Single-residue edits to a nanobody against a RelE-type toxin

The target is a RelE toxin from an addiction module (a toxin–antitoxin pair) of the Patescibacteria group; the sequence may be one domain of it. RelE-family toxins are best known for cutting messenger RNA on the ribosome. All structures and outcomes below were computed; no assay was run, and whether any of these designs binds is unknown.

Target sequence: MYHKHYTKRFQKSFKKVIRSGKIKREEVEFVINILASGDKLAPNYQDHPLHGRFDGFRECHVKGDLLLMYYIKNQELVLVLFDIGTHSELF

The binder is a nanobody, a single antibody domain that reads its target mainly through three loops, CDR1, CDR2 and CDR3.

Starting binder sequence: QVQLVESGGRLVQTGGSLRLSCAASGDVDSIHLTGWFRQAPGKEREFVAAIYMESGSLYYADSVAGRFTISRDNAKNTVALQMNSLKPEDTAIYYCAAQLLFDLNYGFAYWGQGTQVTVSS

Modelled complex:
């Protein structure tokens, strides 16, 4: 079980995504709630590690082309919600 | 604080149906999200189904979509999982879990003790 930490970057991106109408707040929060429980996301979310400059980060597909970028501080039991957006917006 | 108690788990044959119930007590009006999870021997716990109590929005794992239905009975403070077309792969301990409105900094923080479902071939 992890305490959620929403970075400033995530917060800005989240507001933009919600105002765009691409996704409802609950749809994003649901994915975050599964991750914060320490549970495995269903395969359709395509949750996987990132490499290279984002080594240690993970991403999953929340809905359509919308990605959630996150990492876990295992020692502190913290889920860090880093950013959300399309691939071109994040990378 | 809330307490969750699952019931209804039993042995059933492949193709059969079963209905699980999750009875909530304590600060039940604060429940924001209720879900069902399951854990088979030697496997990680996995998400099955969830319902947002206010909006009624429903979420299902792909493995159970079309076969399982989550529903609520507000008069009885219960959330049910109707399981149809059961397969041996559905054999697991099923857990009810909840997130409270004042605990939004965590995911599902409140858990029942589980109820065993066994699907025989």

Residues are numbered sequentially along each chain shown. The site on the target combines a helical face (E26, E27, E29, F30, N33, I34, A36, S37, plus N44), a strand edge (H3, K4) and loop residues (M1, Y2, D39, K40). It therefore offers acidic side chains around an aromatic ring, with basic and polar groups alongside. Each candidate below changed one residue of the working design, the best version so far, and was carried forward only if predicted to improve on it.

1. The first candidate carried Y52M in CDR2. The interaction made by the Y52M variant was predicted to lose a great deal of strength against the working design, which stayed unchanged. Y52 had packed on target E26 and F30, and its side chain had hydrogen-bonded to the backbone of both. The model gave no reliable placement for M52. Methionine is greasy but cannot form a side-chain hydrogen bond of that kind, which may explain the drop.

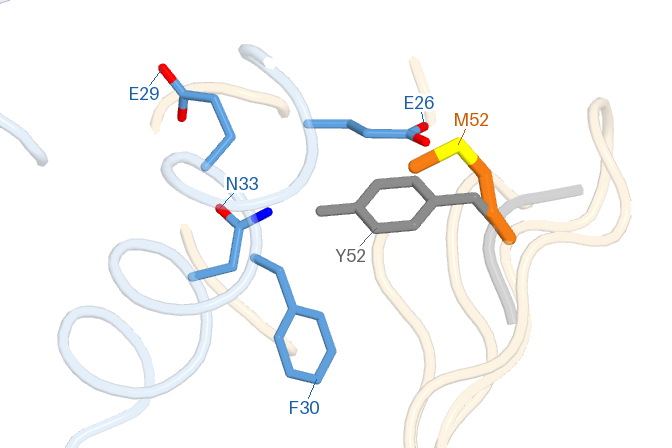
Close-up of Y52M, with the old side chain in gray, the new one in orange and target residues E26, E29, F30 and N33 in blue. These views use one predicted model apiece and draw its polar contacts as dashes; the text goes by what most predictions agree on, which may be fewer bonds.

2. The next candidate carried Y59K, also in CDR2. Predicted effect on affinity, Y59K: detrimental, so the edit was dropped. Y59 had packed on target E27 and F30. With K59 the complex could not be placed with confidence, so its new contacts are unknown. Lysine's charge might have been expected to suit the nearby acids, but it lacks an aromatic ring to set against F30, a likely part of the loss.

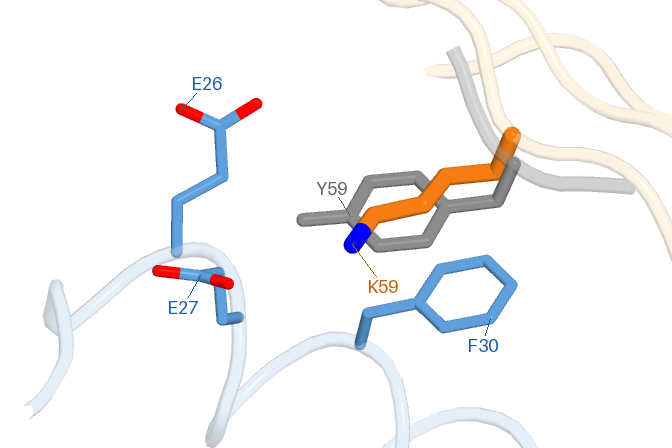
Close-up of Y59K with target residues E26, E27 and F30.

3. Position 52 was edited again, this time as Y52R. The binder with Y52R was predicted to be a far weaker hit than the working design, and it was not kept. The tyrosine's packing on E26 and F30 and its hydrogen bonds to their backbone were again at stake, and again no dependable pose emerged. Arginine brings positive charge towards an acidic patch, yet that apparently did not make up for the missing tyrosine.

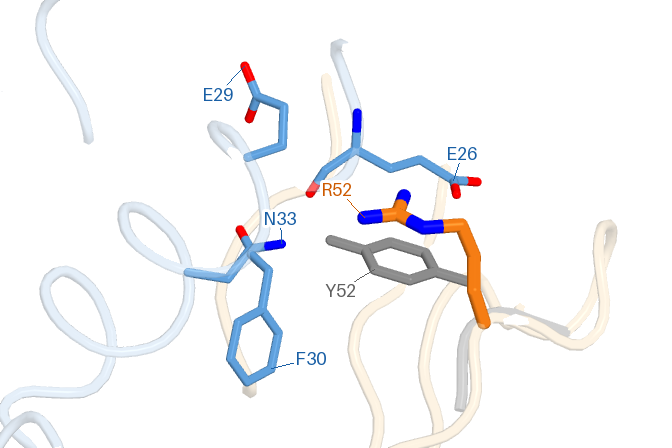
Close-up of Y52R, the variant laid onto the earlier design's pose, with target residues E26, E29, F30 and N33.

4. The fourth candidate carried Y59L. With Y59L, the binder likely ranked far below the working design, which was retained. Y59 had rested against E27 and F30; the model could not settle on a position for L59. Leucine is hydrophobic but smaller than tyrosine and not aromatic, so it probably covers F30 less well.

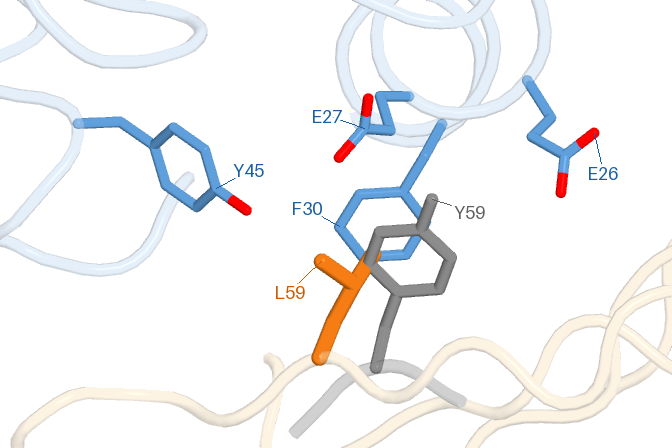
Close-up of Y59L with target residues E26, E27, F30 and Y45.

5. In CDR3, the edit was Y106Q. With Y106Q, the binder was predicted to bind the target less tightly, and the working design stood. Y106 had packed across M1, Y2 and H3 at the start of the target chain. No trustworthy pose was obtained for Q106. Glutamine is polar and has no ring, so it is a plausible mismatch for a surface that tyrosine had covered by packing.

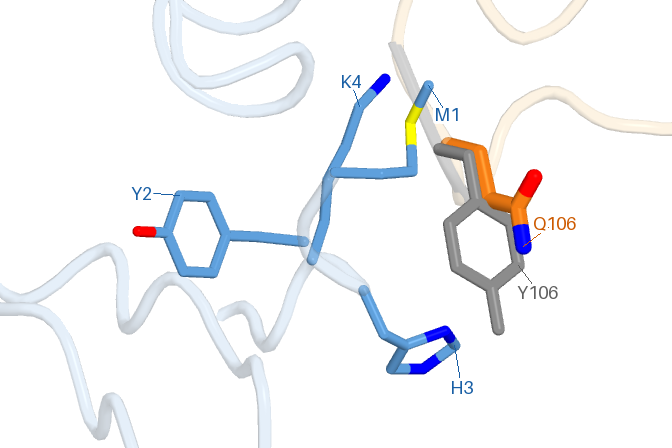
Close-up of Y106Q with target residues M1, Y2, H3 and K4.

6. Also in CDR3, the edit was A109L. The interaction made by the A109L variant was predicted to gain strength over the working design, and the edit was carried forward. A109 had packed on target M1, and L109 did the same. Elsewhere, Y52 gained packing on E29, while Y106 lost its packing on M1. A larger hydrophobic side chain beside methionine is a reasonable explanation for the gain.

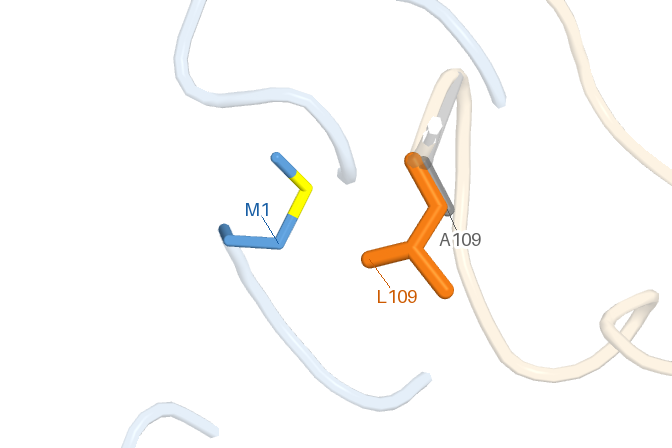
Close-up of A109L with target residue M1.

7. With L109 in place, the next edit was Y52L. Predicted effect on affinity, Y52L: strongly detrimental, and the edit was rejected. In the working design Y52 now packed on E26 and E29, and its side chain hydrogen-bonded to the backbone of F30. L52 had no reliable placement. Leucine keeps hydrophobic character but loses the hydroxyl, so it could not replace that hydrogen bond.

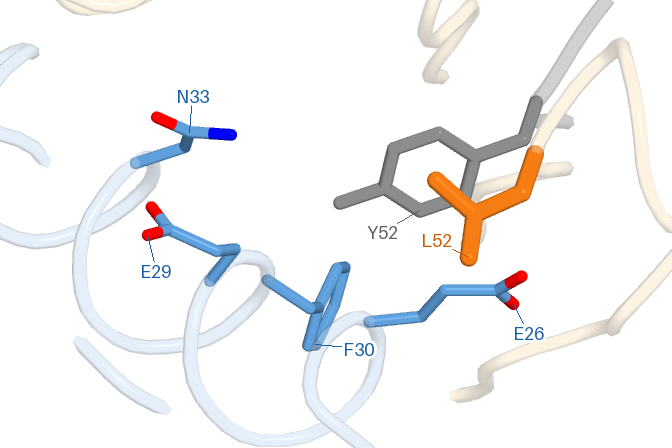
Close-up of Y52L with target residues E26, E29, F30 and N33.

8. In CDR1, the edit was H32D. The binder with H32D was predicted to be a much weaker hit than the working design, and it was discarded. H32 had hydrogen-bonded to target E29. The pose with D32 was too uncertain to read contacts from. Aspartate would place a negative charge near a glutamate, so repulsion is the likeliest reason for the fall.

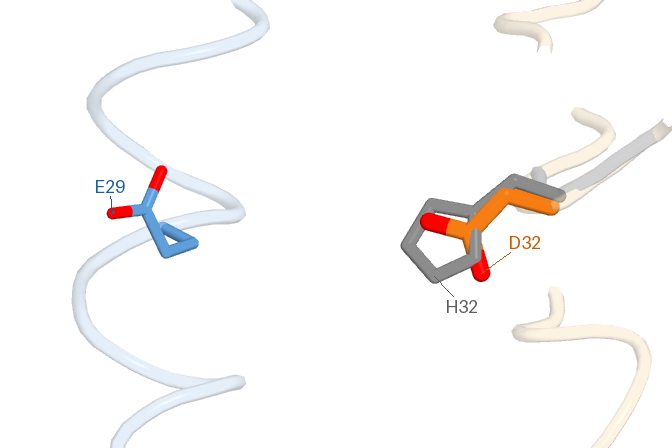
Close-up of H32D with target residue E29.

9. Position 52 was then edited as Y52H. With Y52H, the binder likely ranked far below the working design, which did not change. Y52's packing on E26 and E29 and its hydrogen bond to the backbone of F30 were the contacts at risk, and the model could not place H52 with confidence. Histidine is aromatic and polar, but it is smaller than tyrosine, and this may be why it appears an inadequate substitute.

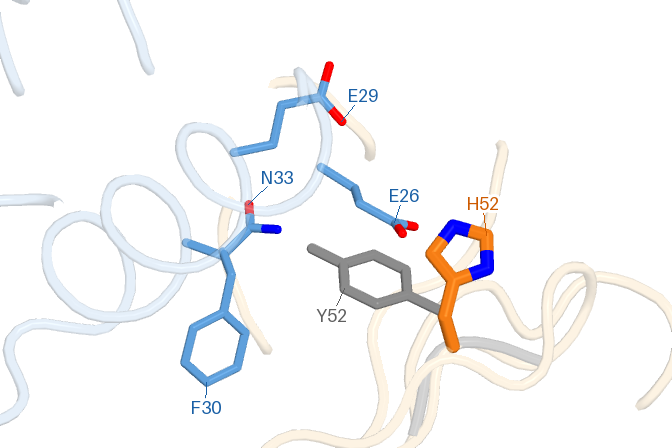
Close-up of Y52H with target residues E26, E29, F30 and N33.

10. In CDR3, the edit was F102T. With F102T, the binder was predicted to bind the target much more tightly, and T102 joined L109 in the working design. Neither F102 nor T102 made a steady contact with the target. Y52 gained a hydrogen bond to N33 but lost its packing on E29, and H32 lost its hydrogen bond to E29. These mixed changes do not explain so large a predicted gain.

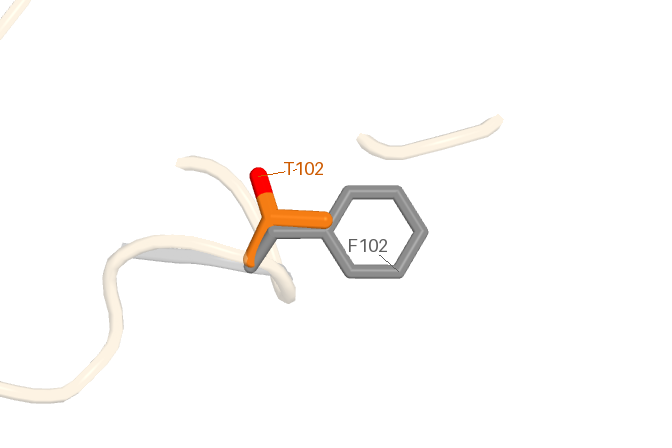
Close-up of F102T, with no target residue close enough to be drawn.

11. On this new background the edit was Y52N. The interaction made by the Y52N variant was predicted to lose much of its strength against the working design, so the edit was not kept. Y52 had packed on E26 and F30 and hydrogen-bonded to the backbone of F30 and to N33. N52 kept only a hydrogen bond to E26. At a distance, the E44–K40 salt bridge and the backbone hydrogen bond from Y106 to K4 also disappeared. The small polar side chain probably could not cover F30.

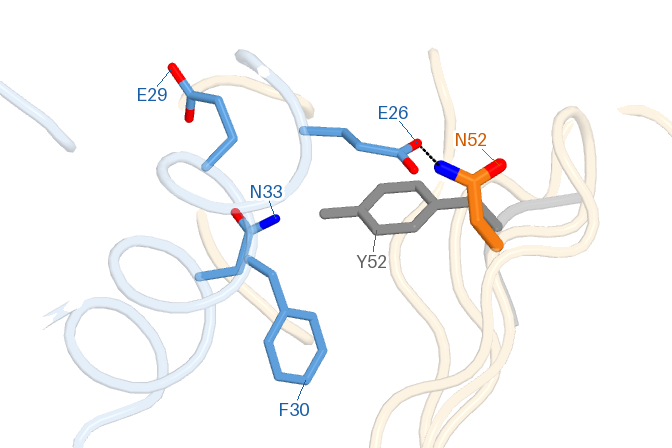
Close-up of Y52N with target residues E26, E29, F30 and N33.

12. Y59K was tried again, now alongside T102 and L109. Predicted effect on affinity, Y59K: detrimental, and Y59 was retained. Y59 had hydrogen-bonded to E26 and packed on F30; K59 kept only the packing. Binder residues L33, E44 and Y52 also lost contacts with N33, K40 and the backbone of F30, respectively. Despite lysine's positive charge, no salt bridge to the neighbouring acids appeared.

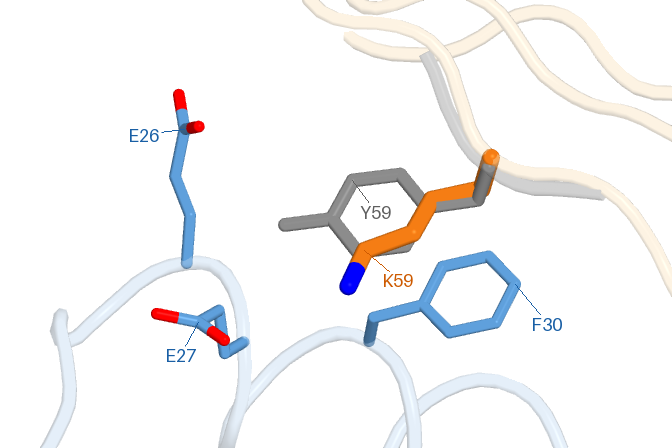
Close-up of Y59K in the newer background with target residues E26, E27 and F30.

13. Y106Q was likewise repeated on the new background. The binder with Y106Q was predicted to be a weaker hit than the working design, which remained in place. Y106 had packed on Y2 and H3, while its backbone hydrogen-bonded to K4. Q106 packed on H3 alone. The loss of the aromatic ring probably accounts for the missing contact with Y2.

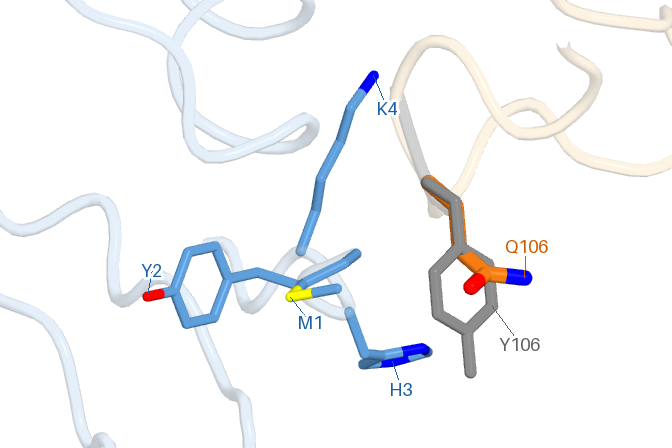
Close-up of Y106Q in the newer background with target residues M1, Y2, H3 and K4.

14. The neighbouring CDR3 position was edited as N105D. With N105D, the binder likely ranked alongside the working design, and with no clear gain the edit was not adopted. Both N105 and D105 packed on H3 and paired backbone to backbone with K4. E44 lost its packing and salt bridge with K40, apparently at little cost. The preserved local contacts fit the near-equal prediction.

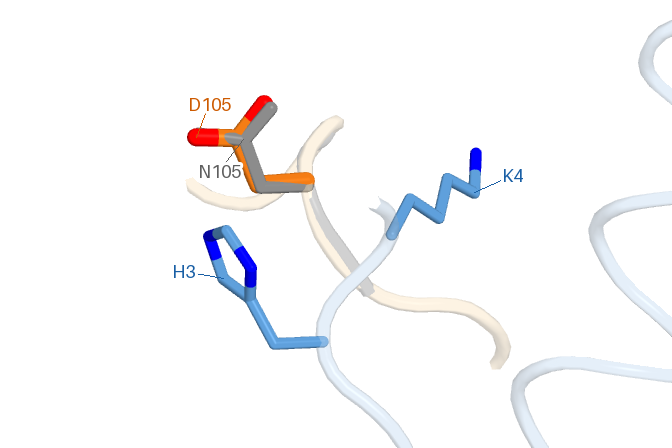
Close-up of N105D with target residues H3 and K4.

15. In CDR1, the edit was L33S. With L33S, the binder was predicted to bind the target far less tightly, and it was set aside. L33 had packed on N33 of the target; S33 made no steady contact. E44 also lost its contacts with K40, and Y52 its hydrogen bond to the backbone of F30. Serine is probably too small to fill leucine's place.

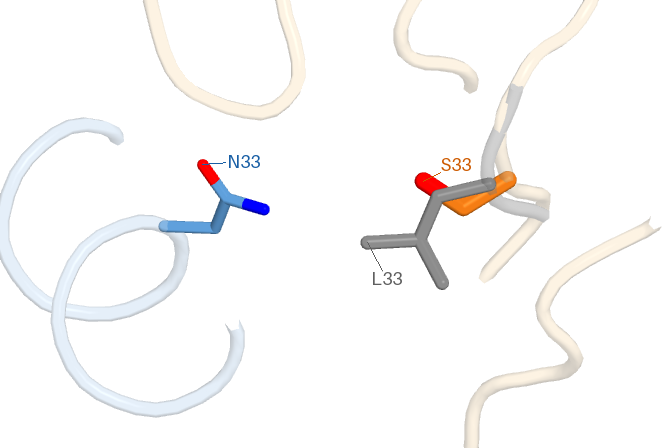
Close-up of L33S with target residue N33.

16. In CDR3, the edit was Q99R. The interaction made by the Q99R variant was predicted to be far weaker than that of the working design, and Q99 was restored. Q99 had hydrogen-bonded to N33. R99 kept that bond and added packing on N33, but it also sat close to K4, a like charge. Contacts from L33 and Y52 to N33 were lost, as was the E44–K40 salt bridge. Repulsion from K4 is a likely contributor.

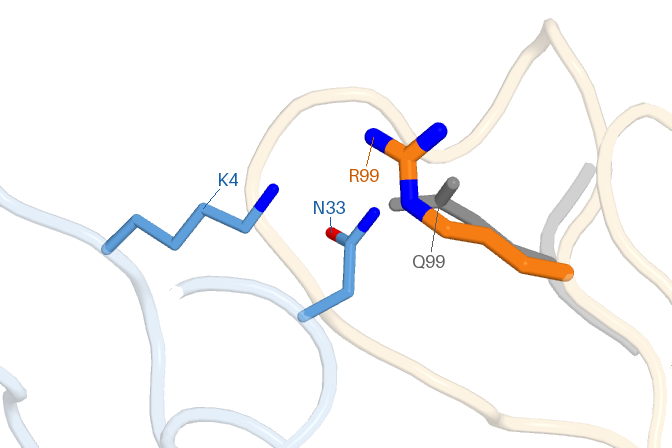
Close-up of Q99R with target residues K4 and N33.

17. The next CDR3 edit was G107T. Predicted effect on affinity, G107T: strongly detrimental, so the glycine stayed. G107 had only slight contact with Y2, K4, N33, A36 and S37. T107 packed on M1, N33, A36 and S37 and hydrogen-bonded to N33, including its backbone. Meanwhile E44 lost its contacts with K40, and Y52 its packing on F30. The added contacts do not explain the loss; the bulkier side chain may have disturbed a close fit.

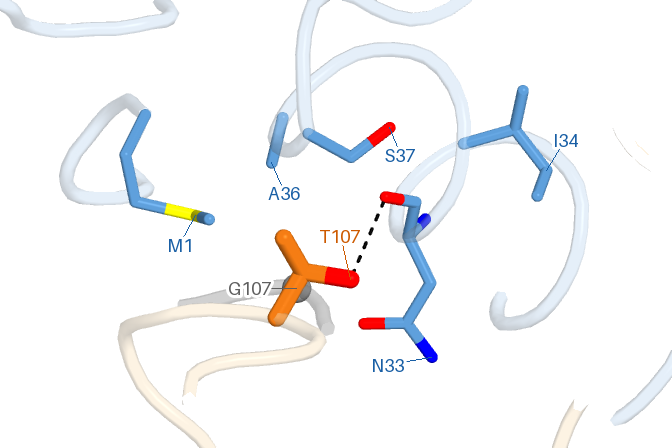
Close-up of G107T with target residues M1, N33, I34, A36 and S37.

18. Position 33 was edited again as L33I. The binder with L33I was predicted to be a weaker hit than the working design, and leucine was kept. L33 had packed on target N33, whereas I33 touched it only lightly. Y52 lost its hydrogen bond to N33, and E44 its salt bridge with K40. Isoleucine is as hydrophobic a choice as leucine but differs in shape, which may account for the poorer contact.

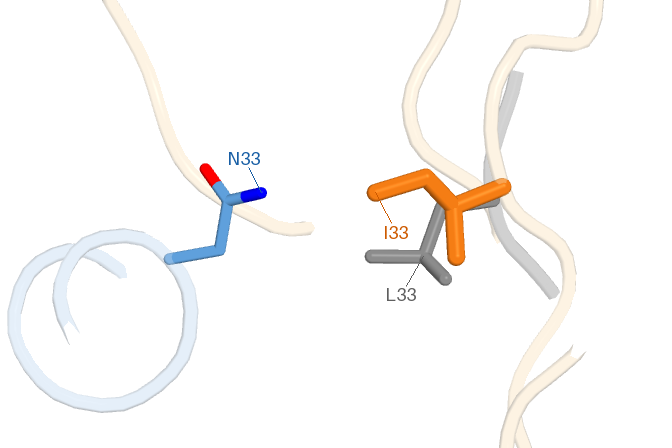
Close-up of L33I with target residue N33.

19. The last candidate carried F108I in CDR3. With F108I, the binder likely ranked far below the working design, which again stood. F108 had packed on N33, while its backbone hydrogen-bonded to S37. No confident placement was available for I108. Isoleucine lacks the phenylalanine ring, so weaker packing is a plausible cause, though the contacts cannot confirm it.

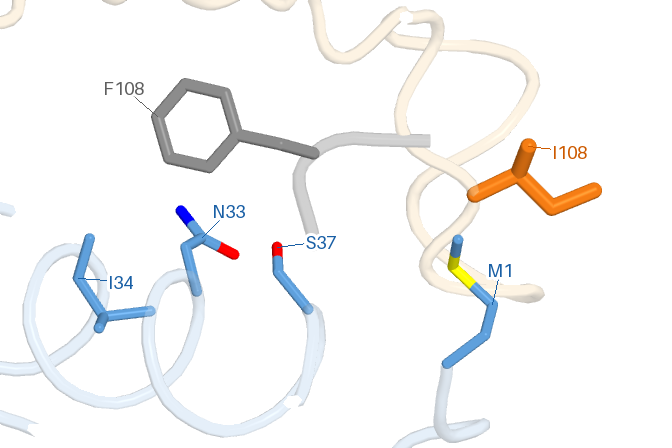
Close-up of F108I, the variant laid onto the earlier design's pose, with target residues M1, N33, I34 and S37.

The best design overall was therefore the starting nanobody with F102T/A109L, predicted to bind far more strongly than the original.

Final binder sequence: QVQLVESGGRLVQTGGSLRLSCAASGDVDSIHLTGWFRQAPGKEREFVAAIYMESGSLYYADSVAGRFTISRDNAKNTVALQMNSLKPEDTAIYYCAAQLLTDLNYGFLYWGQGTQVTVSS

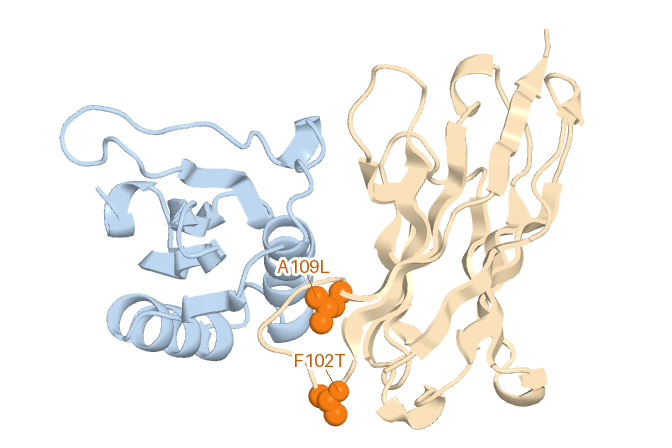
The whole final complex, with the target in pale blue, the binder in pale orange and the side chains that differ from the start shown as orange spheres.

What this target wants from a binder

The predictions favor aromatic side chains over the helical face around E26 and F30. Tyrosine at 52 was the clearest requirement: methionine, arginine, leucine, histidine and asparagine were all predicted far worse. It combines packing with side-chain hydrogen bonding, and no replacement offered both in the same way. Tyrosine at 59 was also favored over lysine and leucine, so positive charge near the acids did not substitute for an aromatic ring.

Around the target's N33, the predictions favor leucine at 33, glutamine at 99 and phenylalanine at 108. Near M1 to K4, they favor tyrosine at 106 and a larger hydrophobic residue at 109, while position 105 tolerated either asparagine or aspartate. Threonine at 102 was strongly favored without a contact to explain it.

The edits to avoid are added negative charge beside E29, added positive charge beside K4, and extra bulk at G107, though other contacts shifted in the last two cases. More contacts did not guarantee a better prediction. Framework residues F37, R45 and F47 also touch the target, but they were never varied, so their importance remains untested.